Client: The target is a sigma-70 family RNA polymerase sigma factor from Fimbriimonas ginsengisoli.

Target sequence: MIRLYHAGLYRFLRQLTRSREDAEDLAQQTLIRARDGAGRFDARASMKTWLHSIAFHEFTRWRRRQRWHLGLAQAPPIEDRRFEAVLEAEWLEEALGSLPDGMRAVFLLHEIEQMPLAEVAAVLGVPVGTVKSRLFNAREKLRARLGDRREVLHATEAYES

Starting binder: STSSLSFSERRSILRRAVESGDPDERRRGKEIASELFRSGAAFASDDDEMDDLIAAALADADDDDDDDELRRRFDALMIRIRVQRALERSP

A model of the two together, with the target as the first chain:
């Protein structure tokens, strides 16, 4: 069973789509495609890298479908169905959502999902140098956006002590 | 009753729970994951595998009727901590 990777796949897709329901659907589609393509998985760097490559492809297809709807008219506010469980998570999700798709994917894969830079490059199909520059820019944008809010991030962690 | 387990023992139990089809092993792993989350011990080390195992163990929802609230709260905390760490470190 590939339960070890499901949580990470869901987390990655949840932050990319900003939709719980779409992330669940895309994660399931990722696992179905991985199962159907298992005979071709042999010399890949890792199972994690392979699964996230499929997930990113599914996200890209989903993103293109969303863009077509926006091209006709302003889409309904998808944000209304997004993560609402914790106040600090809400503004953090907004900050992550402010990153361009490619920059956000690099940040999520490396910083959140703990994937090495070379594997992130393989997932996204870009040179490692591009991964490094996108990661640097993502950090700078987040610092700028979260600067006044980083203190709030620390204060809410005290609920555990 | 799991408070006397070593870090290595907890990791082993979590890994087995995530990879096992045995309901008893899965339930024990979820108990350990829940204790690590409640105690604040999650994210205390640089052992990202342990945190990923905790997330996977919490995601084992035999209980389909809830929103898997515990898993979502752990994911939100994980994201917050890892963003904070990313912004505190240089490339």
């Amino acid at each position: 069973m590939i339960r070890l990777y499901h949580a990470g796949l869901y987390r990655f897709l949840r932050q990319l789509t900003r939709s719980r329901e779409d992330a669940e659907d895309l994660a399931q589609q990722t696992l179905i495609r991985a199962r159907d393509g298992a005979g071709r998985f042999d010399a890949r760097a890792s199972m994690k890298t392979w699964l996230h490559s499929i997930a990113f492809h599914e996200f890209t297809r989903w993103r293109r479908r969303q863009r077509w709807h926006l091209g006709l008219a302003q889409a309904p506010p998808i944000e209304d169905r997004r993560f609402e469980a914790v106040l600090e998570a809400e503004w953090l999700e907004e900050a992550l959502g402010s990153l361009p798709d490619g920059m956000r994917a690099v940040f999520l894969l490396h910083e959140i999902e703990q994937m090495p830079l070379a594997e992130v490059a393989a997932v996204l199909g870009v040179p490692v140098g591009t991964v490094k520059s996108r990661l640097f820019n993502a950090r700078e944008k987040l610092r700028a956006r979260l600067g006044d809010r980083r203190e709030v991030l620390h204060a809410t962690e005290a609920y555990e002590s | 009753s799991t408070s006397s387990l070593s870090f290595s023992e907890r990791r082993s139990i979590l890994r087995r729970a995530v990879e096992s089809g045995d309901p008893d092993e899965r339930r024990r792993g979820k108990e350990i994951a829940s204790e690590l989350f409640r105690s604040g011990a999650a994210f205390a080390s640089d052992d990202d595998e342990m945190d990923d195992l905790i997330a996977a163990a919490l995601a084992d929802a035999d209980d389909d009727d809830d929103d898997d609230e515990l898993r979502r709260r752990f994911d939100a905390l994980m994201i917050r901590i890892r963003v904070q760490r990313a912004l505190e470190r240089s490339p």

Consultant: All structures and binding changes here are computed predictions, not laboratory measurements.

Client: What happens with the binder swaps F37P, R73I and R89E?

Consultant: F37 and R73 graze the target's Y159, and R89's backbone hydrogen-bonds to its R143. Computed binding drops sharply, so the starting design remains the template. No reliable placement emerges to explain why, though proline may disrupt the binder's second helix.

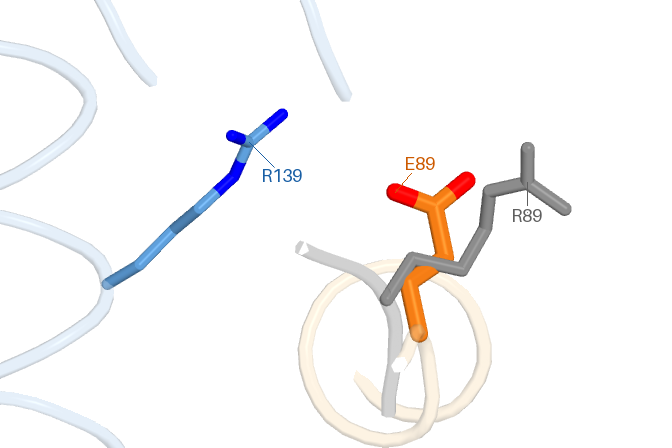
R89E near target R139, with the old side chain gray, the new one orange and the target blue. The close-ups each come from a single predicted structure, whose polar contacts are dashed; the text counts only contacts that most of the models share.

Client: What about E19D, R38Y and D67Y?

Consultant: E19 brushes target R3, R38 brushes target E160, and D67 has no lasting contact. This mutant ranks about the same and is not kept. D19 hydrogen-bonds to the target's M1 backbone, while neither tyrosine finds a steady partner.

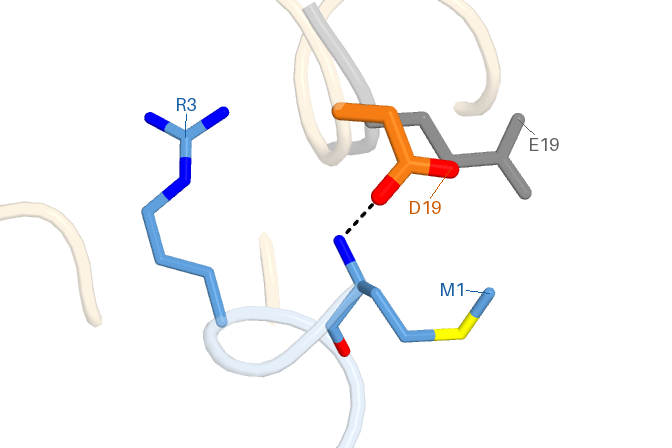
E19D with target M1 and R3.

Client: And G21D with R71F?

Consultant: G21 sits in a loop without a target partner, while R71, on the fourth helix, skims target Y10. The pair is predicted to strengthen binding and enters the template. D21 forms a salt bridge with target R3, and F71 rests against target A7. Either charge pairing or covering a small nonpolar residue could account for the gain.

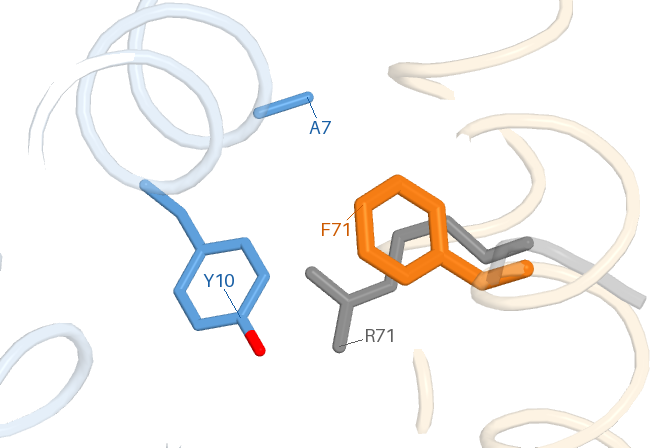
R71F with target A7 and Y10.

Client: How do F43N, D60E and A86K fare?

Consultant: F43 has no stable target contact, D60 grazes target R3, and A86 nestles against target F107 and E111. The mutant is predicted to bind far worse and is dropped. Its placement is uncertain. Lysine may be too bulky for alanine's spot, but the other swaps could share the blame.

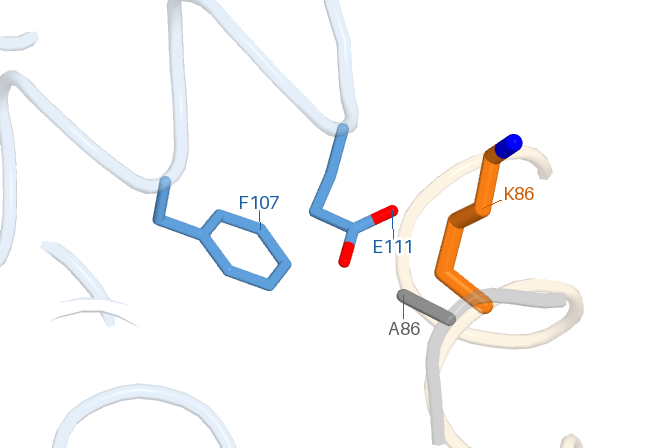
A86K with target F107 and E111.

Client: What about L77F, R80Y and R89N?

Consultant: L77 touches target Y159. R80 lies against target L92 and L153 and pairs with its E88, while R89 pairs with its E111. Computed binding goes down, and the template stays. Both new rings meet target V86, but N89 loses contact. Giving up the two salt bridges plausibly outweighs the new packing.

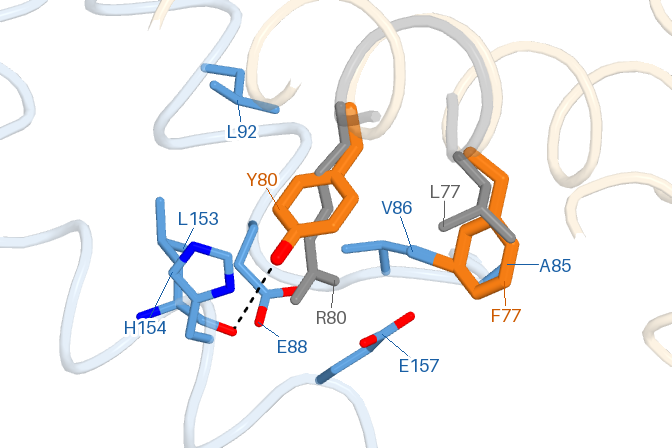
R80Y and L77F with target V86, E88, L92 and L153.

Client: And R26I, A55H and I79N?

Consultant: R26 sits against the target's like-charged R3, A55 skims its A7 and R11, and I79 fits against its R11 and I112. This mutant ranks far lower and is set aside. I26 still touches R3 and H55 hydrogen-bonds to R11, but N79 makes only glancing contacts. A polar group replacing a nonpolar anchor is the likeliest cause.

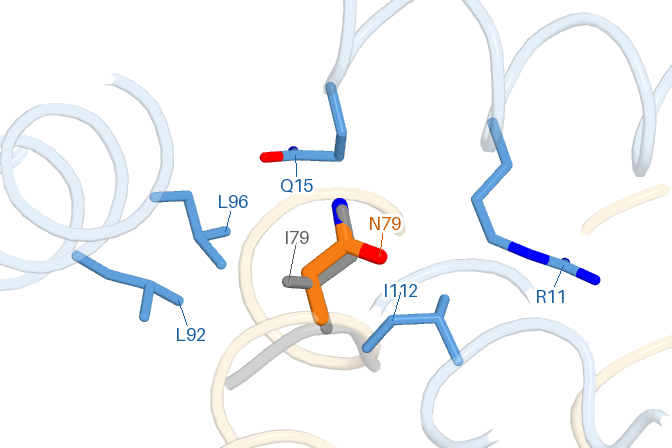
I79N with target R11, Q15, L92 and I112.

Client: What do S4G, D68R and M78L do?

Consultant: Only M78 steadily touches the target, at R11. The swaps are expected to help, and all three join the template. L78 also lies against R11, while G4 and R68 have no lasting partners, so the contacts leave this gain unexplained.

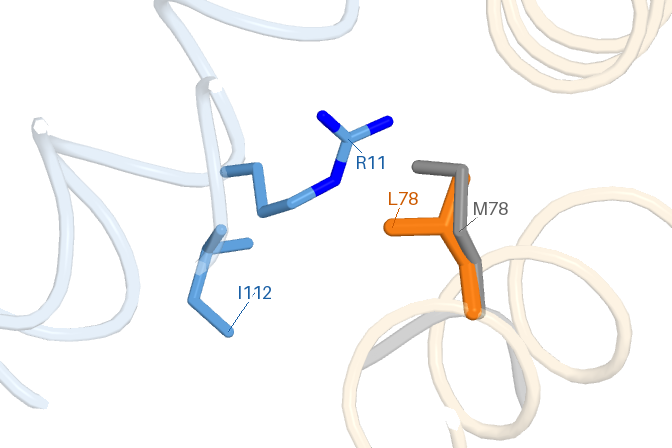
M78L with target R11 and I112.

Client: How about F71R, R72F and R80L?

Consultant: F71 covers target A7 and Y10, R72 abuts the target's like-charged R20, and R80 rests on its L92 and L153. The combination is predicted to weaken binding and is not kept. F72 meets target Y10 and R20, and L80 meets target W91, L92 and A155, but R71 only grazes target E24. Losing the ring at 71 or the arginine at 80 may be responsible.

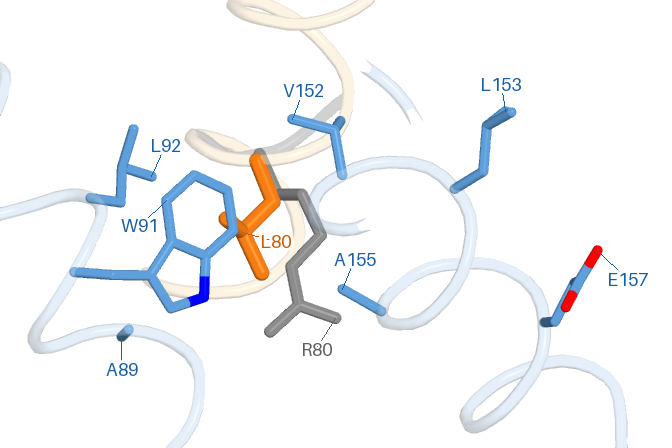
R80L with target W91, L92, L153 and A155.

Client: And R38H with R80K?

Consultant: R38 brushes target S161, and R80 lies along target L92 and L153. Computed binding is essentially unchanged, so the template stands. H38 has no steady partner, while K80 keeps the L92 contact and forms a salt bridge with target E88. Another long, positive side chain seems an adequate substitute.

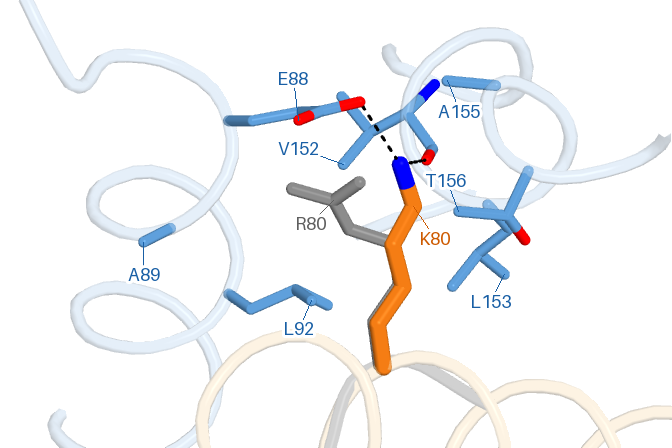
R80K with target E88, L92 and V152.

Client: What about R80L, L87F and S90V?

Consultant: R80 has those same contacts, L87 sits among target R139, L142 and R143, and S90 skims that R143. The mutant ranks lower and is dropped. L80 again meets target W91 and L92, F87 additionally reaches target L146, and V90 disengages. The binder's Q84 and R89 also lose hydrogen bonds, so extra nonpolar contact may not repay the polar losses.

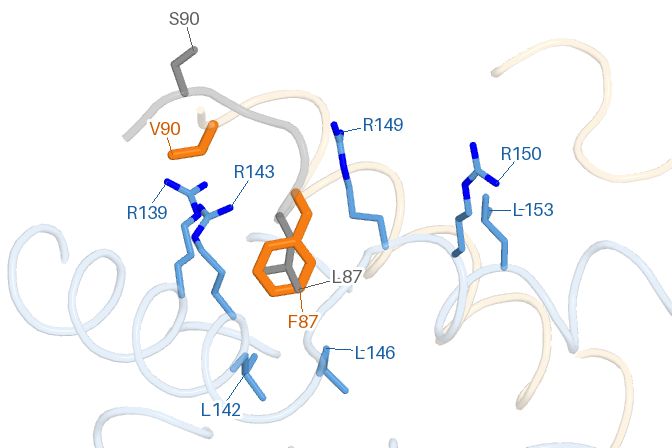
L87F and S90V with target R139, L142, R143 and L146.

Client: How do S20N, D52G and R80T compare?

Consultant: S20's backbone hydrogen-bonds to target R3, D52 grazes target R11, and R80 spans target L92 and L153. These swaps are expected to hurt and are left out. N20 keeps the backbone bond, G52 loses contact, and T80 retains only L92. Threonine may be too short, and glycine may loosen the third helix.

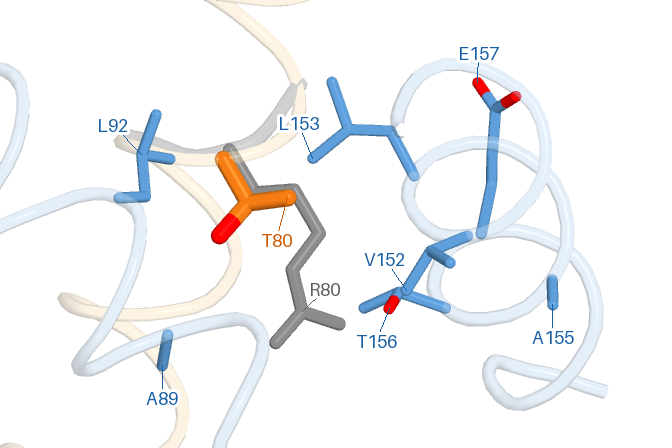
R80T with target L92 and L153.

Client: And R15L, A56T and R85E?

Consultant: R15 has no steady partner, A56 lightly touches target R3, L4 and A7, and R85 brushes target Q114. Computed binding falls steeply, so the template holds. T56 hydrogen-bonds to the target's L4 backbone, but the binder shifts and its F71 leaves A7. Perhaps the branched threonine crowds a close approach.

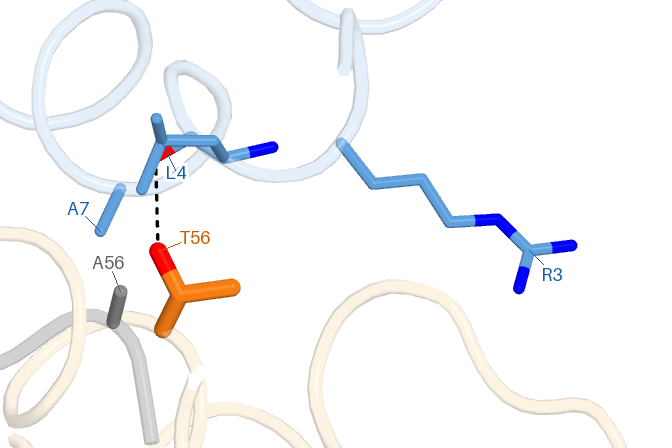
A56T with target R3, L4 and A7.

Client: What happens with D63G, R72E and L77Q?

Consultant: D63 has no lasting target contact, R72 presses against the target's positive R20, and L77 grazes its A155. This mutant is predicted to bind better and becomes the template. E72 forms a salt bridge with R20 and hydrogen-bonds to target Y10, which also gains a bond from binder R68, although binder D21 loses its salt bridge. G63 and Q77 make little or no contact, so turning repulsion into attraction at 72 is the likeliest explanation.

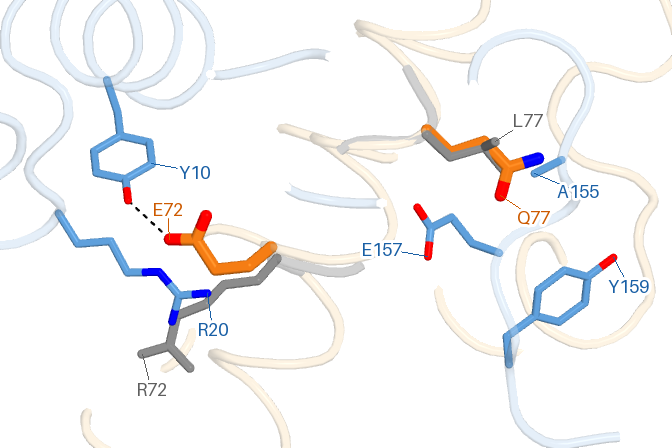
R72E and L77Q with target Y10, R20, A155 and E157.

Client: What about R68I, R82H and L87Y?

Consultant: R68 now engages target Y10 and E24, R82 hydrogen-bonds to the target's I112 backbone, and L87 nestles among its R139, L142 and R143. The mutant ranks far lower and is discarded. I68 loses both partners, H82 bonds to target Q114 instead, and Y87 leaves R139 and L142 for target G147 and R150. Any of these disruptions could matter.

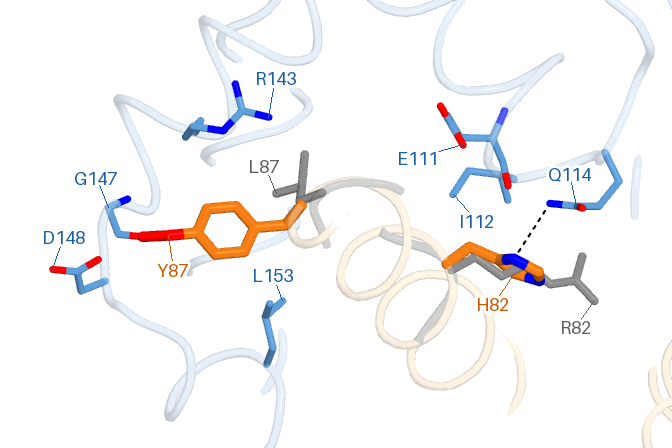
L87Y and R82H with target I112, Q114, R143 and G147.

Client: And R68I with V83P?

Consultant: R68 holds target Y10 and E24, while V83 sits against target L92 and F107. The pair is predicted to weaken binding greatly and is not kept. I68 again loses contact, and although P83 keeps valine's neighbors and adds target I112, the binder shifts. Proline probably distorts the fourth helix, but its effect cannot be separated from that of R68I.

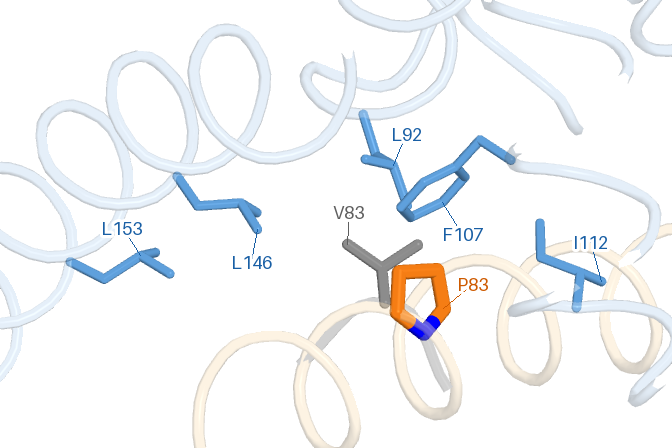
V83P with target L92, F107 and I112.

Client: Which design comes out best, and what does this target want?

Consultant: The best carries G21D, R71F, S4G, D68R, M78L, D63G, R72E and L77Q. It ranks far above the start, with a confidently modelled interface.

Its sequence: STSGLSFSERRSILRRAVESDDPDERRRGKEIASELFRSGAAFASDDDEMDDLIAAALADADGDDDDRELFERFDAQLIRIRVQRALERSP

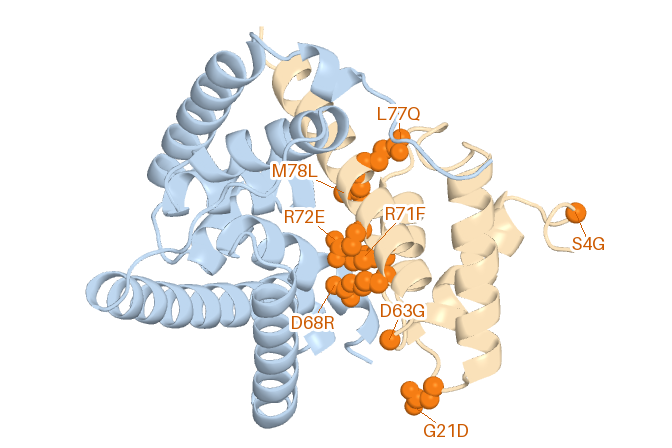
The whole final complex, with the target pale blue, the binder pale orange and side chains that differ from the start as orange spheres.

The predictions favor an interface carried by the binder's fourth helix, though grouped swaps make each position's preference an inference. Nonpolar side chains suit its core: F71 on target A7 and Y10, I79 on target I112, V83 on target L92 and F107, a small A86 beside that F107, and leucine rather than a ring at 87, near target L142.

Around these, the predictions favor complementary charges: binder R68 with target E24, E69 and E72 with target R20, D75 with target R11, and R89 with target E111. Position 80 appears to prefer arginine or lysine. Binder R82 bonds to the target's I112 backbone, and the binder's backbone at 17, 18 and 20 holds target R3.

They argue against prolines within helices, extra bulk at 56 or 86, a polar residue at 79, and uncharged replacements at 68 or 80.